# An antibody Fv against a Paenibacillus SGNH hydrolase-type esterase domain

The starting design is an antibody Fv set against an SGNH hydrolase-type esterase domain-containing protein from an unclassified Paenibacillus, possibly just one domain of it. All structures and effects here come from prediction, and no binding has been measured.

Target: MNELPSGATDLFERAYRHLLEETREVLPDTKLVLCEPFILEVGTLADNWVGWSRKLSDYREIVRQLSGEFGTVHVPLQAAFDRAASQTDAAYWLWDGVHPTAAGHALIAGEWLAAVKLF

Starting Fv: VH: QVQLVQSGAEVKKPGSSVKVSCKASGGTFRRYYYSWVRQAPGQGLEWMGRINAVFRIINYAQKFQGRVTITADESTSTAYMELSSLRSEDTAVYYCASTRAGLGRLVFALQIWGQGTMVTVSS VL: DIQMTQSPSSLSASVGDRVTITCRASQGIRRWLAWYQQKPGKAPKLLIYDASKLQTGVPSRFSGSGSGTDFTFTISSLQPEDIATYYCQQFYRGIFTFGGGTKVEIK

Modelled complex:
Amino acid sequence: MNELPSGATDLFERAYRHLLEETREVLPDTKLVLCEPFILEVGTLADNWVGWSRKLSDYREIVRQLSGEFGTVHVPLQAAFDRAASQTDAAYWLWDGVHPTAAGHALIAGEWLAAVKLF
Amino acid sequence: QVQLVQSGAEVKKPGSSVKVSCKASGGTFRRYYYSWVRQAPGQGLEWMGRINAVFRIINYAQKFQGRVTITADESTSTAYMELSSLRSEDTAVYYCASTRAGLGRLVFALQIWGQGTMVTVSS
Amino acid sequence: DIQMTQSPSSLSASVGDRVTITCRASQGIRRWLAWYQQKPGKAPKLLIYDASKLQTGVPSRFSGSGSGTDFTFTISSLQPEDIATYYCQQFYRGIFTFGGGTKVEIK
């Protein structure tokens, strides 16, 4: 069930923000890399894909906003997985729609390196 | 490090709009944040908003919500600020200011400043 | 938006004097406060960021301290070229706020 009120995303934003604030205070000059959360329509996620997709989109936007606020590197993983899934079956990259396969991990690493290179 | 050169002075009538440009050179445009700060004659500094050029994430000061639009054009390495429904109290020098992303806590400050653009609003 | 209260609004001091300016934030902002110098007719210049870190090229007579809500800017030995207006600036949740400014003059 993905019909929870917006309170869960509010708690996520506050916790993540607090983590970033603490990190900047303790490690002020460390380059931070934020990876957006990602899913693909595979297996049980397909049963309520609209709900899952909407919820993940909310969390993704929070990560994007925090990355912009704190001046971090941002890795746009959902877009990367969406592109990959348009070329091959989604389960090739995320075997249950959440957990990366070996190919999924390689995709994450490539996107991470590309994003870091831009900074 | 980027250098910021702003468009020239403007004289505007009340009720109109003004769009000030801020051209960045000497750096990679999308690696920087661009803020707009104004200063009325004899007054203090007033931050208006900031854009992250990469993600086009925009934050506006509450006072200017609804009247200010901040944009960025990577192809011309230019940030813009447009202020609508101008009034005489909008007479001010408008500065663009920037900080490179990825510099940790410096992103919370305004490191690089343009020369300023005088906007005069009068009948 | 966070309110910043900067004091004093103006001061006069002699060359060589120690000058102190304060800023207070309406809520805690950790150390994320910057100080700027603005000379007449010029754009502001960043002096200090993260409350106490000197920007490259800024003379060591300038310093900053504080955390949370109370911040102090100090010129250890005022020089004639330090005649300017000084501003503090905070950052919180993507929003920047300047203090009201402190005009520093030589008497």
């Amino acid at each position: 069930m993905n019909e929870l009120p917006s309170g869960a995303t509010d708690l996520f934003e506050r916790a993540y923000r607090h983590l970033l604030e603490e990190t900047r205070e303790v490690l002020p000059d460390t380059k931070l890399v934020l990876c957006e959360p990602f899913i693909l329509e595979v297996g049980t996620l397909a049963d309520n894909w609209v709900g899952w997709s909407r919820k993940l989109s909310d969390y993704r936007e929070i990560v994007r906003q925090l990355s912009g606020e704190f001046g971090t590197v941002h890795v746009p993983l959902q877009a990367a997985f969406d592109r990959a899934a348009s070329q091959t079956d989604a389960a090739y990259w995320l075997w249950d729609g959440v957990h990366p396969t070996a190919a999924g991990h390689a995709l994450i690493a490539g996107e991470w390196l590309a994003a870091v290179k831009l900074f | 490090q980027v250098q910021l050169v702003q468009s020239g002075a403007e004289v505007k009538k009340p009720g109109s709009s003004v769009k000030v440009s801020c051209k960045a050179s000497g750096g990679t445009f999308r690696r920087y944040y661009y803020s707009w700060v104004r200063q009325a004659p004899g007054q203090g500094l007033e931050w208006m908003g900031r854009i992250n050029a990469v993600f086009r994430i925009i934050n506006y000061a509450q006072k200017f919500q609804g009247r200010v639009t901040i944009t960025a054009d990577e192809s011309t390495s230019t940030a813009y600020m447009e202020l609508s429904s101008l009034r005489s109290e909008d007479t001010a020098v408008y500065y663009c200011a920037s900080t490179r992303a990825g510099l940790g806590r410096l992103v919370f400050a305004l490191q690089i400043w343009g020369q300023g653009t005088m906007v005069t609003v009068s009948s | 938006d966070i309110q910043m209260t900067q004091s004093p609004s103006s001061l006069s001091a002699s060359v060589g004097d120690r000058v102190t300016i304060t800023c207070r934030a309406s809520q805690g902002i950790r150390r994320w406060l910057a100080w700027y110098q603005q000379k007449p007719g010029k754009a502001p210049k960043l002096l200090i960021y993260d409350a106490s870190k000197l920007q490259t090229g800024v003379p060591s007579r300038f310093s900053g301290s504080g955390s949370g809500t109370d911040f102090t800017f100090t010129i250890s030995s005022l020089q004639p070229e330090d005649i300017a207006t000084y501003y503090c600036q905070q950052f919180y949740r993507g929003i920047f706020t300047f203090g009201g400014g402190t005009k520093v003059e030589i008497k």

Numbering is sequential along each chain. Binder residues are marked heavy or light, and the rest are the target's.

Heavy Y33 hydrogen-bonds to the backbone of G68 and G71, where a helix ends. CDR-H2 lies by R64 and H74, CDR-H1 reaches L118 and F119, and CDR-H3 covers F70 and P28. The light chain faces a charged helix running from E13 to E25. Each design is compared with the reference, the best so far.

## The light-chain edge and CDR-H3

Light R31I + light G94Q changes residues that only graze E25 and E69, respectively. For binding to the target, the pair is predicted to be harmful. No reliable pose emerges to explain it, though removing a positive charge near an acidic patch may contribute.

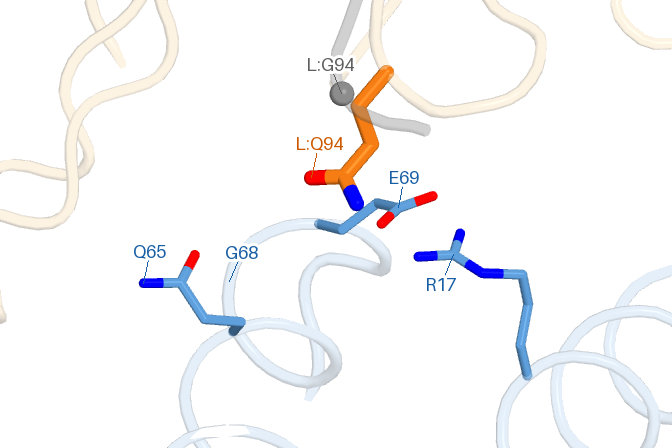
Light G94Q, overlaid on the earlier pose, near R17, Q65, G68 and E69, with old side chains gray, new ones orange and target residues blue. Throughout, dashed lines are the polar contacts of just the one model drawn; some don't hold up in repeat predictions, and the text doesn't count them.

Heavy G102E + light R30H replaces a glycine bonded backbone to backbone with G71 and an arginine salt-bridged to E21, E22 and E25. The computed effect is favorable, and this becomes the reference. Light H30 hydrogen-bonds to E25, while heavy E102 just reaches K31. Heavy L103 now packs on K31 and heavy G104 bonds to the L32 backbone, so a reseated CDR-H3 may outweigh the lost salt bridges.

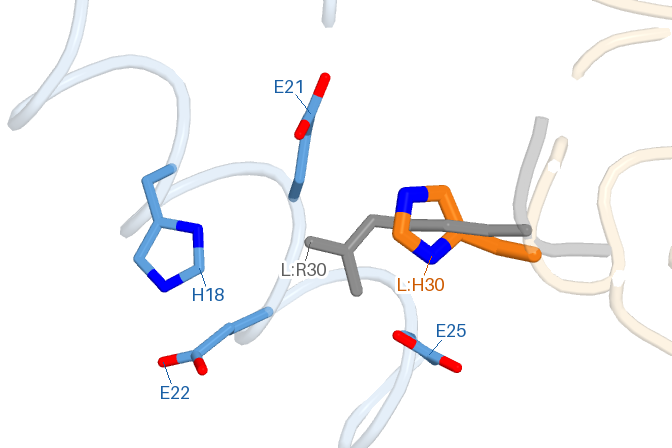
Light R30H beside H18, E21, E22 and E25.

Heavy F108Y + light R93K alters the ring lying on R24 and F70 and the arginine resting against R17. Once both are made, the binder is expected to grip far more loosely than the reference. The model cannot place it confidently, so these chemically modest changes go unexplained.

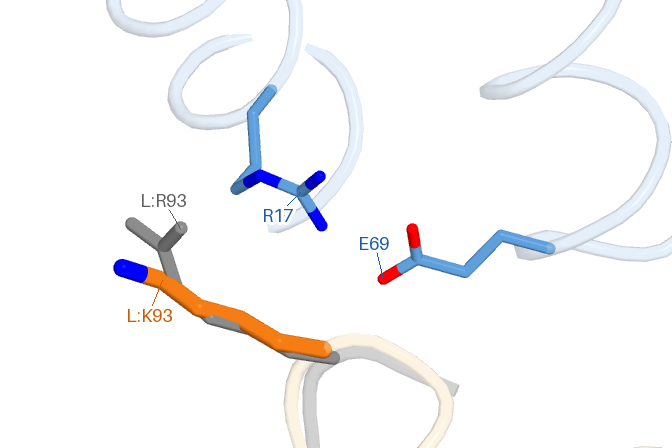
Light R93K near R17 and E69.

Heavy N52E + light R93L changes an asparagine that brushes G68 and that same arginine by R17. This form is predicted to perform far worse than the reference. Again the pose is uncertain. A carboxylate may be unwelcome near the carbonyls at the helix end, but either mutation could be responsible.

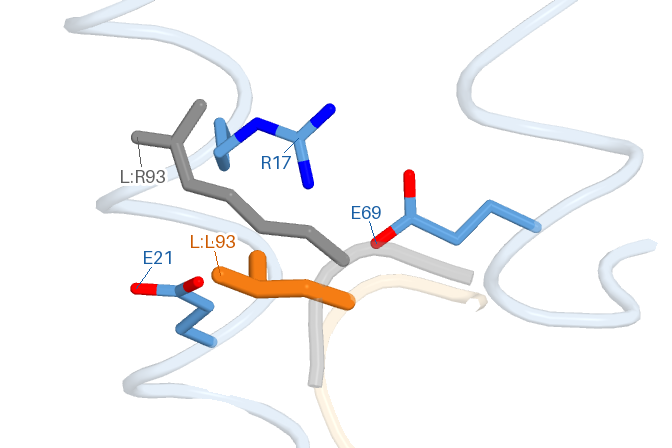
Light R93L, overlaid on the earlier pose, near R17, E21 and E69.

## CDR-H2 and the flanking contacts

Heavy R30S + heavy N52F replaces residues in marginal contact with L118 and G68, respectively. The pair seems favorable to predicted binding and becomes the reference. Heavy S30 makes no lasting contact, but heavy F52 lies on G71 and F119. The pose shifts: heavy V54 meets L118, heavy F55 meets V73 and heavy R50 bonds to the G68 backbone, while the new heavy L103 and G104 contacts go. Better coverage of this hydrophobic patch plausibly explains the gain.

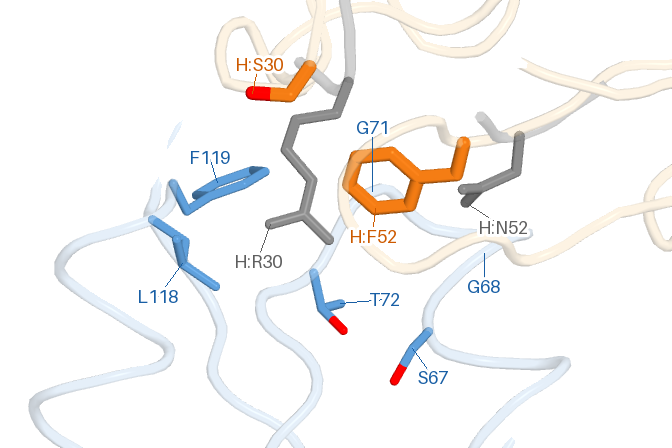
Heavy N52F + heavy R30S with S67, G68, G71, T72, L118 and F119.

Heavy F108M + light W32F changes two aromatics that share F70 and also touch R24 and E21, respectively. The modelled result is harmful to binding. Heavy M108 keeps F70 but loses R24, and light F32 only skims E21 and R24. Thinner packing around F70 is a likely cost.

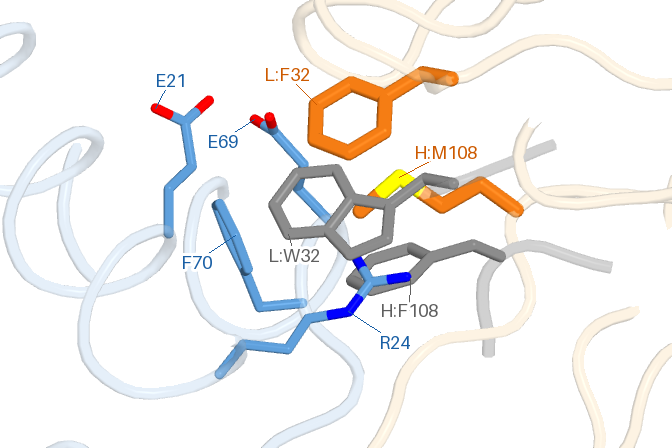
Heavy F108M + light W32F around E21, R24, E69 and F70.

Heavy R31K + light H30R changes the arginine on F119 and the histidine bonded to E25. The predicted effect on the complex is favorable, making this the reference. Light R30 regains its salt bridges to E21, E22 and E25, while heavy K31 only grazes L118 and F119. Charge matching is the likely benefit, although neither mutation is tested alone and the earlier swap to histidine was also part of an improvement.

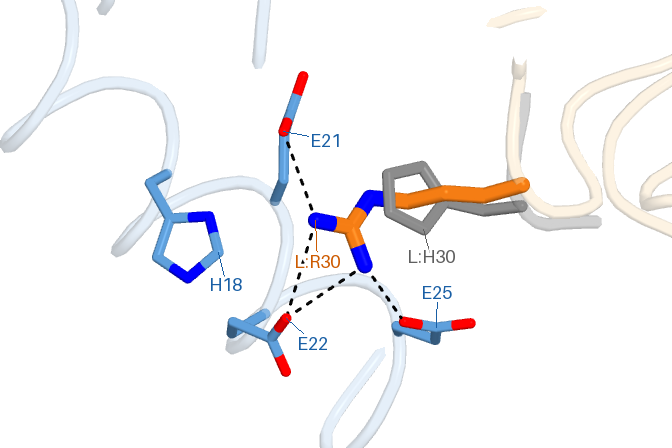
Light H30R facing H18, E21, E22 and E25.

Heavy F52L + heavy R105K alters the residues on G71 and F119, and on P28. With both made, the binder should, by prediction, grip about as tightly as the reference, which stays. Heavy L52 just brushes S67 and G68, heavy K105 keeps P28, and heavy A101 picks up F119, perhaps compensating. The ring at heavy 52 is apparently dispensable here.

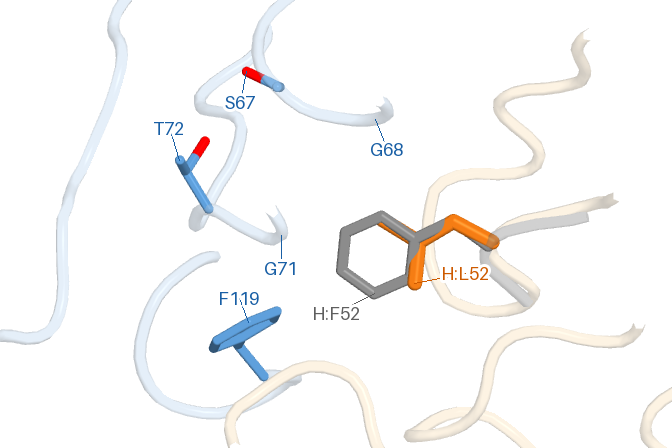
Heavy F52L near S67, G68, G71, T72 and F119.

Heavy K31I + heavy I57Y replaces the lysine grazing L118 and F119 and an isoleucine nestled against R64, S67, G68 and H74. This form is computed to perform far worse than the reference. Heavy I31 packs on F119, but heavy Y57 moves over to Q65, G68 and E69. Heavy F52 loses G71, heavy V54 loses L118, and heavy R50 loses its G68 bond, suggesting that the larger side chain displaces CDR-H2.

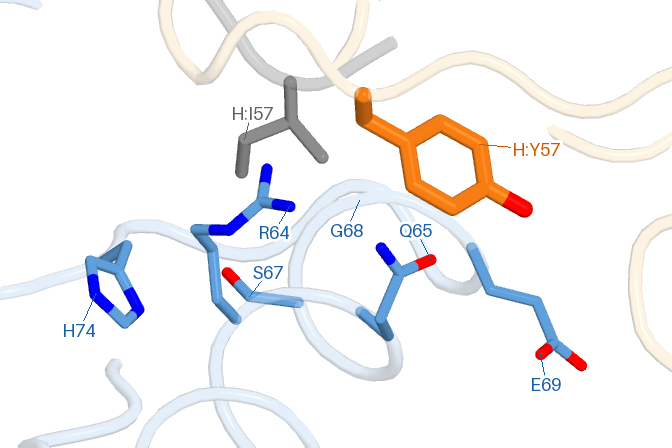
Heavy I57Y among R64, Q65, S67, G68, E69 and H74.

## The helix end and its surroundings

Heavy G104Q + light R93H changes a glycine loosely near R24, P28 and D29, and the arginine that now bridges to E13 beside R17. The pair appears inconsequential for predicted binding, and the reference stands. Heavy Q104 hydrogen-bonds to R24 and packs on D29, while light H93 keeps R17 but loses E13. Gain and loss may cancel, or both may be minor.

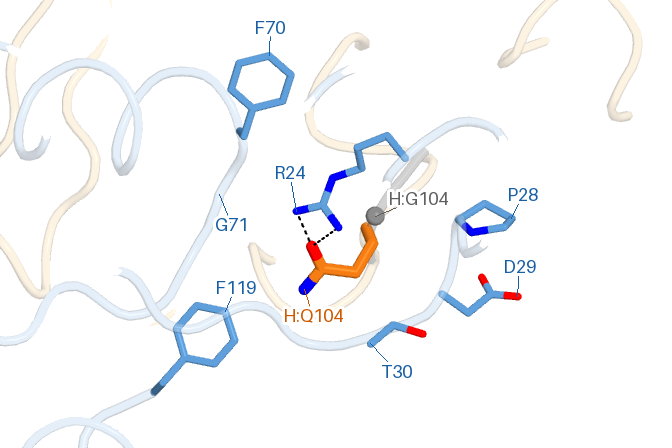
Heavy G104Q with R24, P28, D29, T30, F70, G71 and F119.

Heavy Y33T + heavy E102G removes the tyrosine bonded to G68 and G71 and the glutamate that now bridges to K31 and packs on F119. For binding, this is predicted to be very harmful. The Fv takes a different pose, with heavy T33 making no stable contact and heavy G102 bonding to the G68 backbone. Threonine is probably too short to stand in for the tyrosine.

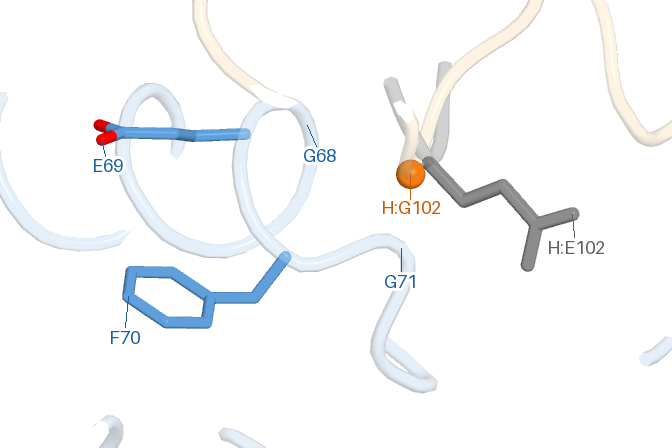
Heavy E102G, with the old binder overlaid on the new pose, beside G68, E69, F70 and G71.

Heavy K31S + heavy F55D changes the lysine near L118 and F119 and the ring spanning V73, H74 and F119. The computed effect is strongly unfavorable. Heavy S31 bonds to the L118 backbone and packs on F119, but heavy D55 makes only a backbone bond to R64, and neighboring contacts with G71, L118 and S67 go. A small charged group probably cannot cover this largely nonpolar surface.

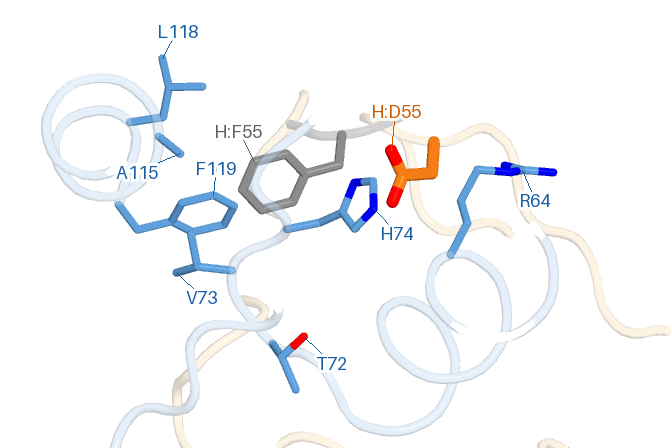
Heavy F55D near R64, T72, V73, H74, A115, L118 and F119.

Heavy I57R + heavy F108D puts charges in place of the residues against R64, S67, G68 and H74, and against R24 and F70. The binder is then expected to grip far more loosely than the reference. With no dependable pose, I can only suspect repulsion from R64 and lost packing on F70.

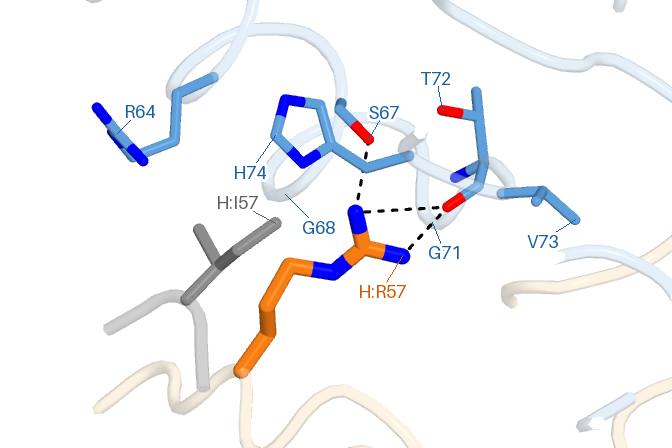
Heavy I57R near R64, S67, G68, G71, T72, V73 and H74.

Heavy Y33E + light R93Q replaces the tyrosine on G68 and G71 and the arginine by E13 and R17. This form fares far worse than the reference in the prediction. The pose shifts, heavy E33 finds no steady partner, and heavy F52 leaves G71 and F119. Light Q93 keeps R17 and makes a backbone bond to E69. As with threonine, losing the tyrosine's packing and hydrogen bonds is the likely problem.

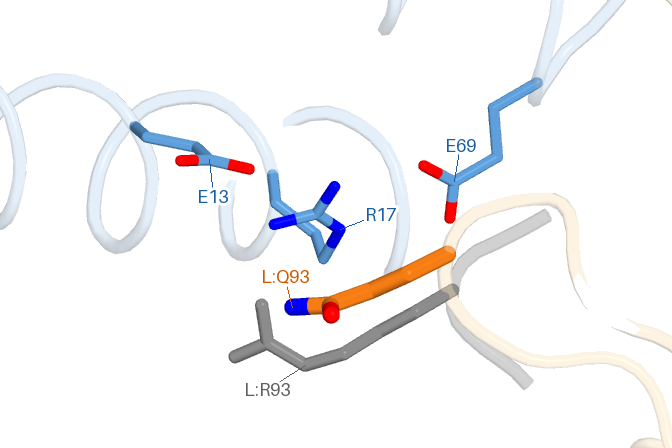
Light R93Q with E13, R17 and E69.

## The patch around L118 and F119

Heavy V54A + heavy E102G trims the valine on L118 and the glutamate on K31 and F119. The pair seems unfavorable to modelled binding. Heavy A54 scarcely reaches L118, and heavy G102 again bonds to G68 in a different pose. Both designs that restore this glycine reposition the Fv, hinting that the glutamate helps hold the reference pose.

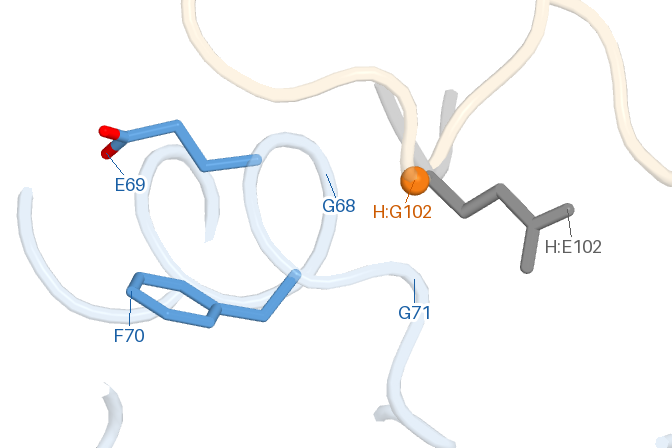
Heavy E102G, with the old binder overlaid on the new pose, near G68, E69, F70 and G71.

Heavy F55G + light R93A strips the side chains on V73, H74 and F119, and on E13 and R17. The predicted harm to binding is large. No trustworthy pose remains, though the result fits a need for bulk at heavy 55.

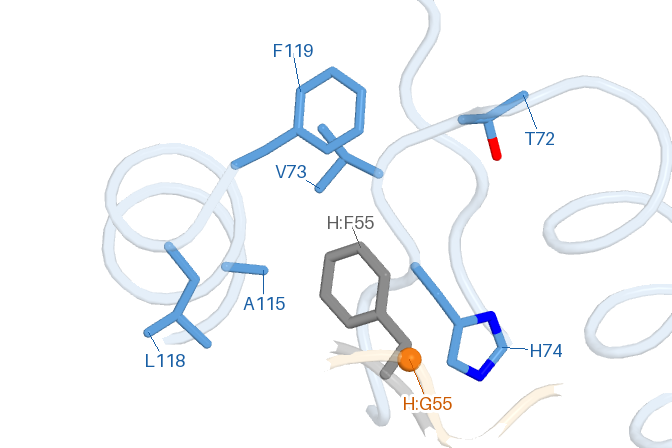
Heavy F55G, overlaid on the earlier pose, near T72, V73, H74, A115, L118 and F119.

Heavy F55Y + light R93P changes those same residues, with the same contacts at stake. The computed effect is unfavorable. Heavy Y55 keeps H74 and F119 and bonds to the H74 backbone, but loses V73, while neighbors lose G71, L118 and S67. Light P93 turns to E69 and F70. The hydroxyl may pull CDR-H2 out of place, or the proline may be responsible.

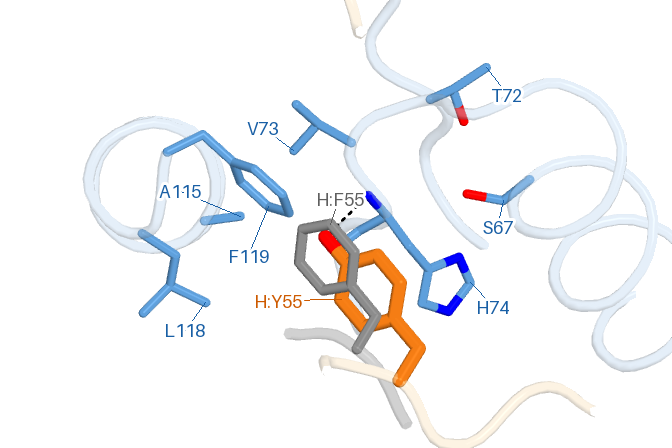
Heavy F55Y with S67, T72, V73, H74, A115, L118 and F119.

## What the target wants

The best design carries heavy R30S + R31K + N52F + G102E, with light R30 restored. It is predicted to bind far better than the start, with moderate confidence in its interface.

Final Fv: VH: QVQLVQSGAEVKKPGSSVKVSCKASGGTFSKYYYSWVRQAPGQGLEWMGRIFAVFRIINYAQKFQGRVTITADESTSTAYMELSSLRSEDTAVYYCASTRAELGRLVFALQIWGQGTMVTVSS VL: DIQMTQSPSSLSASVGDRVTITCRASQGIRRWLAWYQQKPGKAPKLLIYDASKLQTGVPSRFSGSGSGTDFTFTISSLQPEDIATYYCQQFYRGIFTFGGGTKVEIK

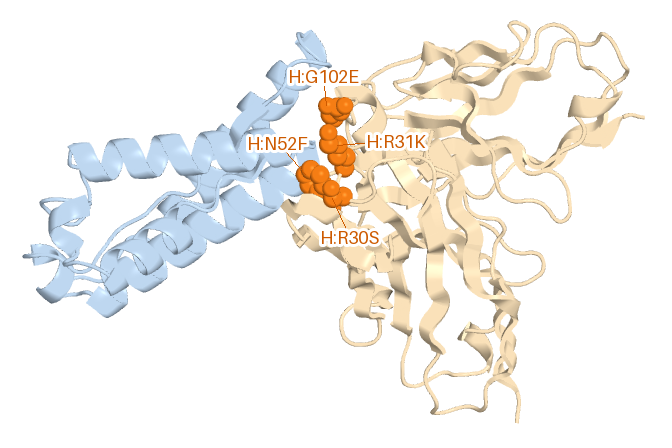
The final complex, with the target pale blue, the binder pale orange and side chains that differ from the start as orange spheres.

Because mutations come in pairs, single-position preferences are inferences. The predictions favor tyrosine at heavy 33 and arginine at heavy 50, bonding to the backbone around G68, E69 and G71. Beside them they favor a hydrophobic CDR-H2: phenylalanine or leucine at heavy 52, valine at heavy 54, phenylalanine at heavy 55 and isoleucine at heavy 57. Heavy F108 suits F70 and R24, and light W32 suits E21.

At the rim they favor matched charges, with heavy E102 against K31 and light R30 against E21, E22 and E25. Light 93 is best left as arginine, or possibly histidine, and heavy 104 and 105 appear tolerant. They disfavor new charges at the packed positions, shrinking heavy 33 or 55, enlarging heavy 57, and adding a hydrogen bond at the expense of CDR-H2's packing.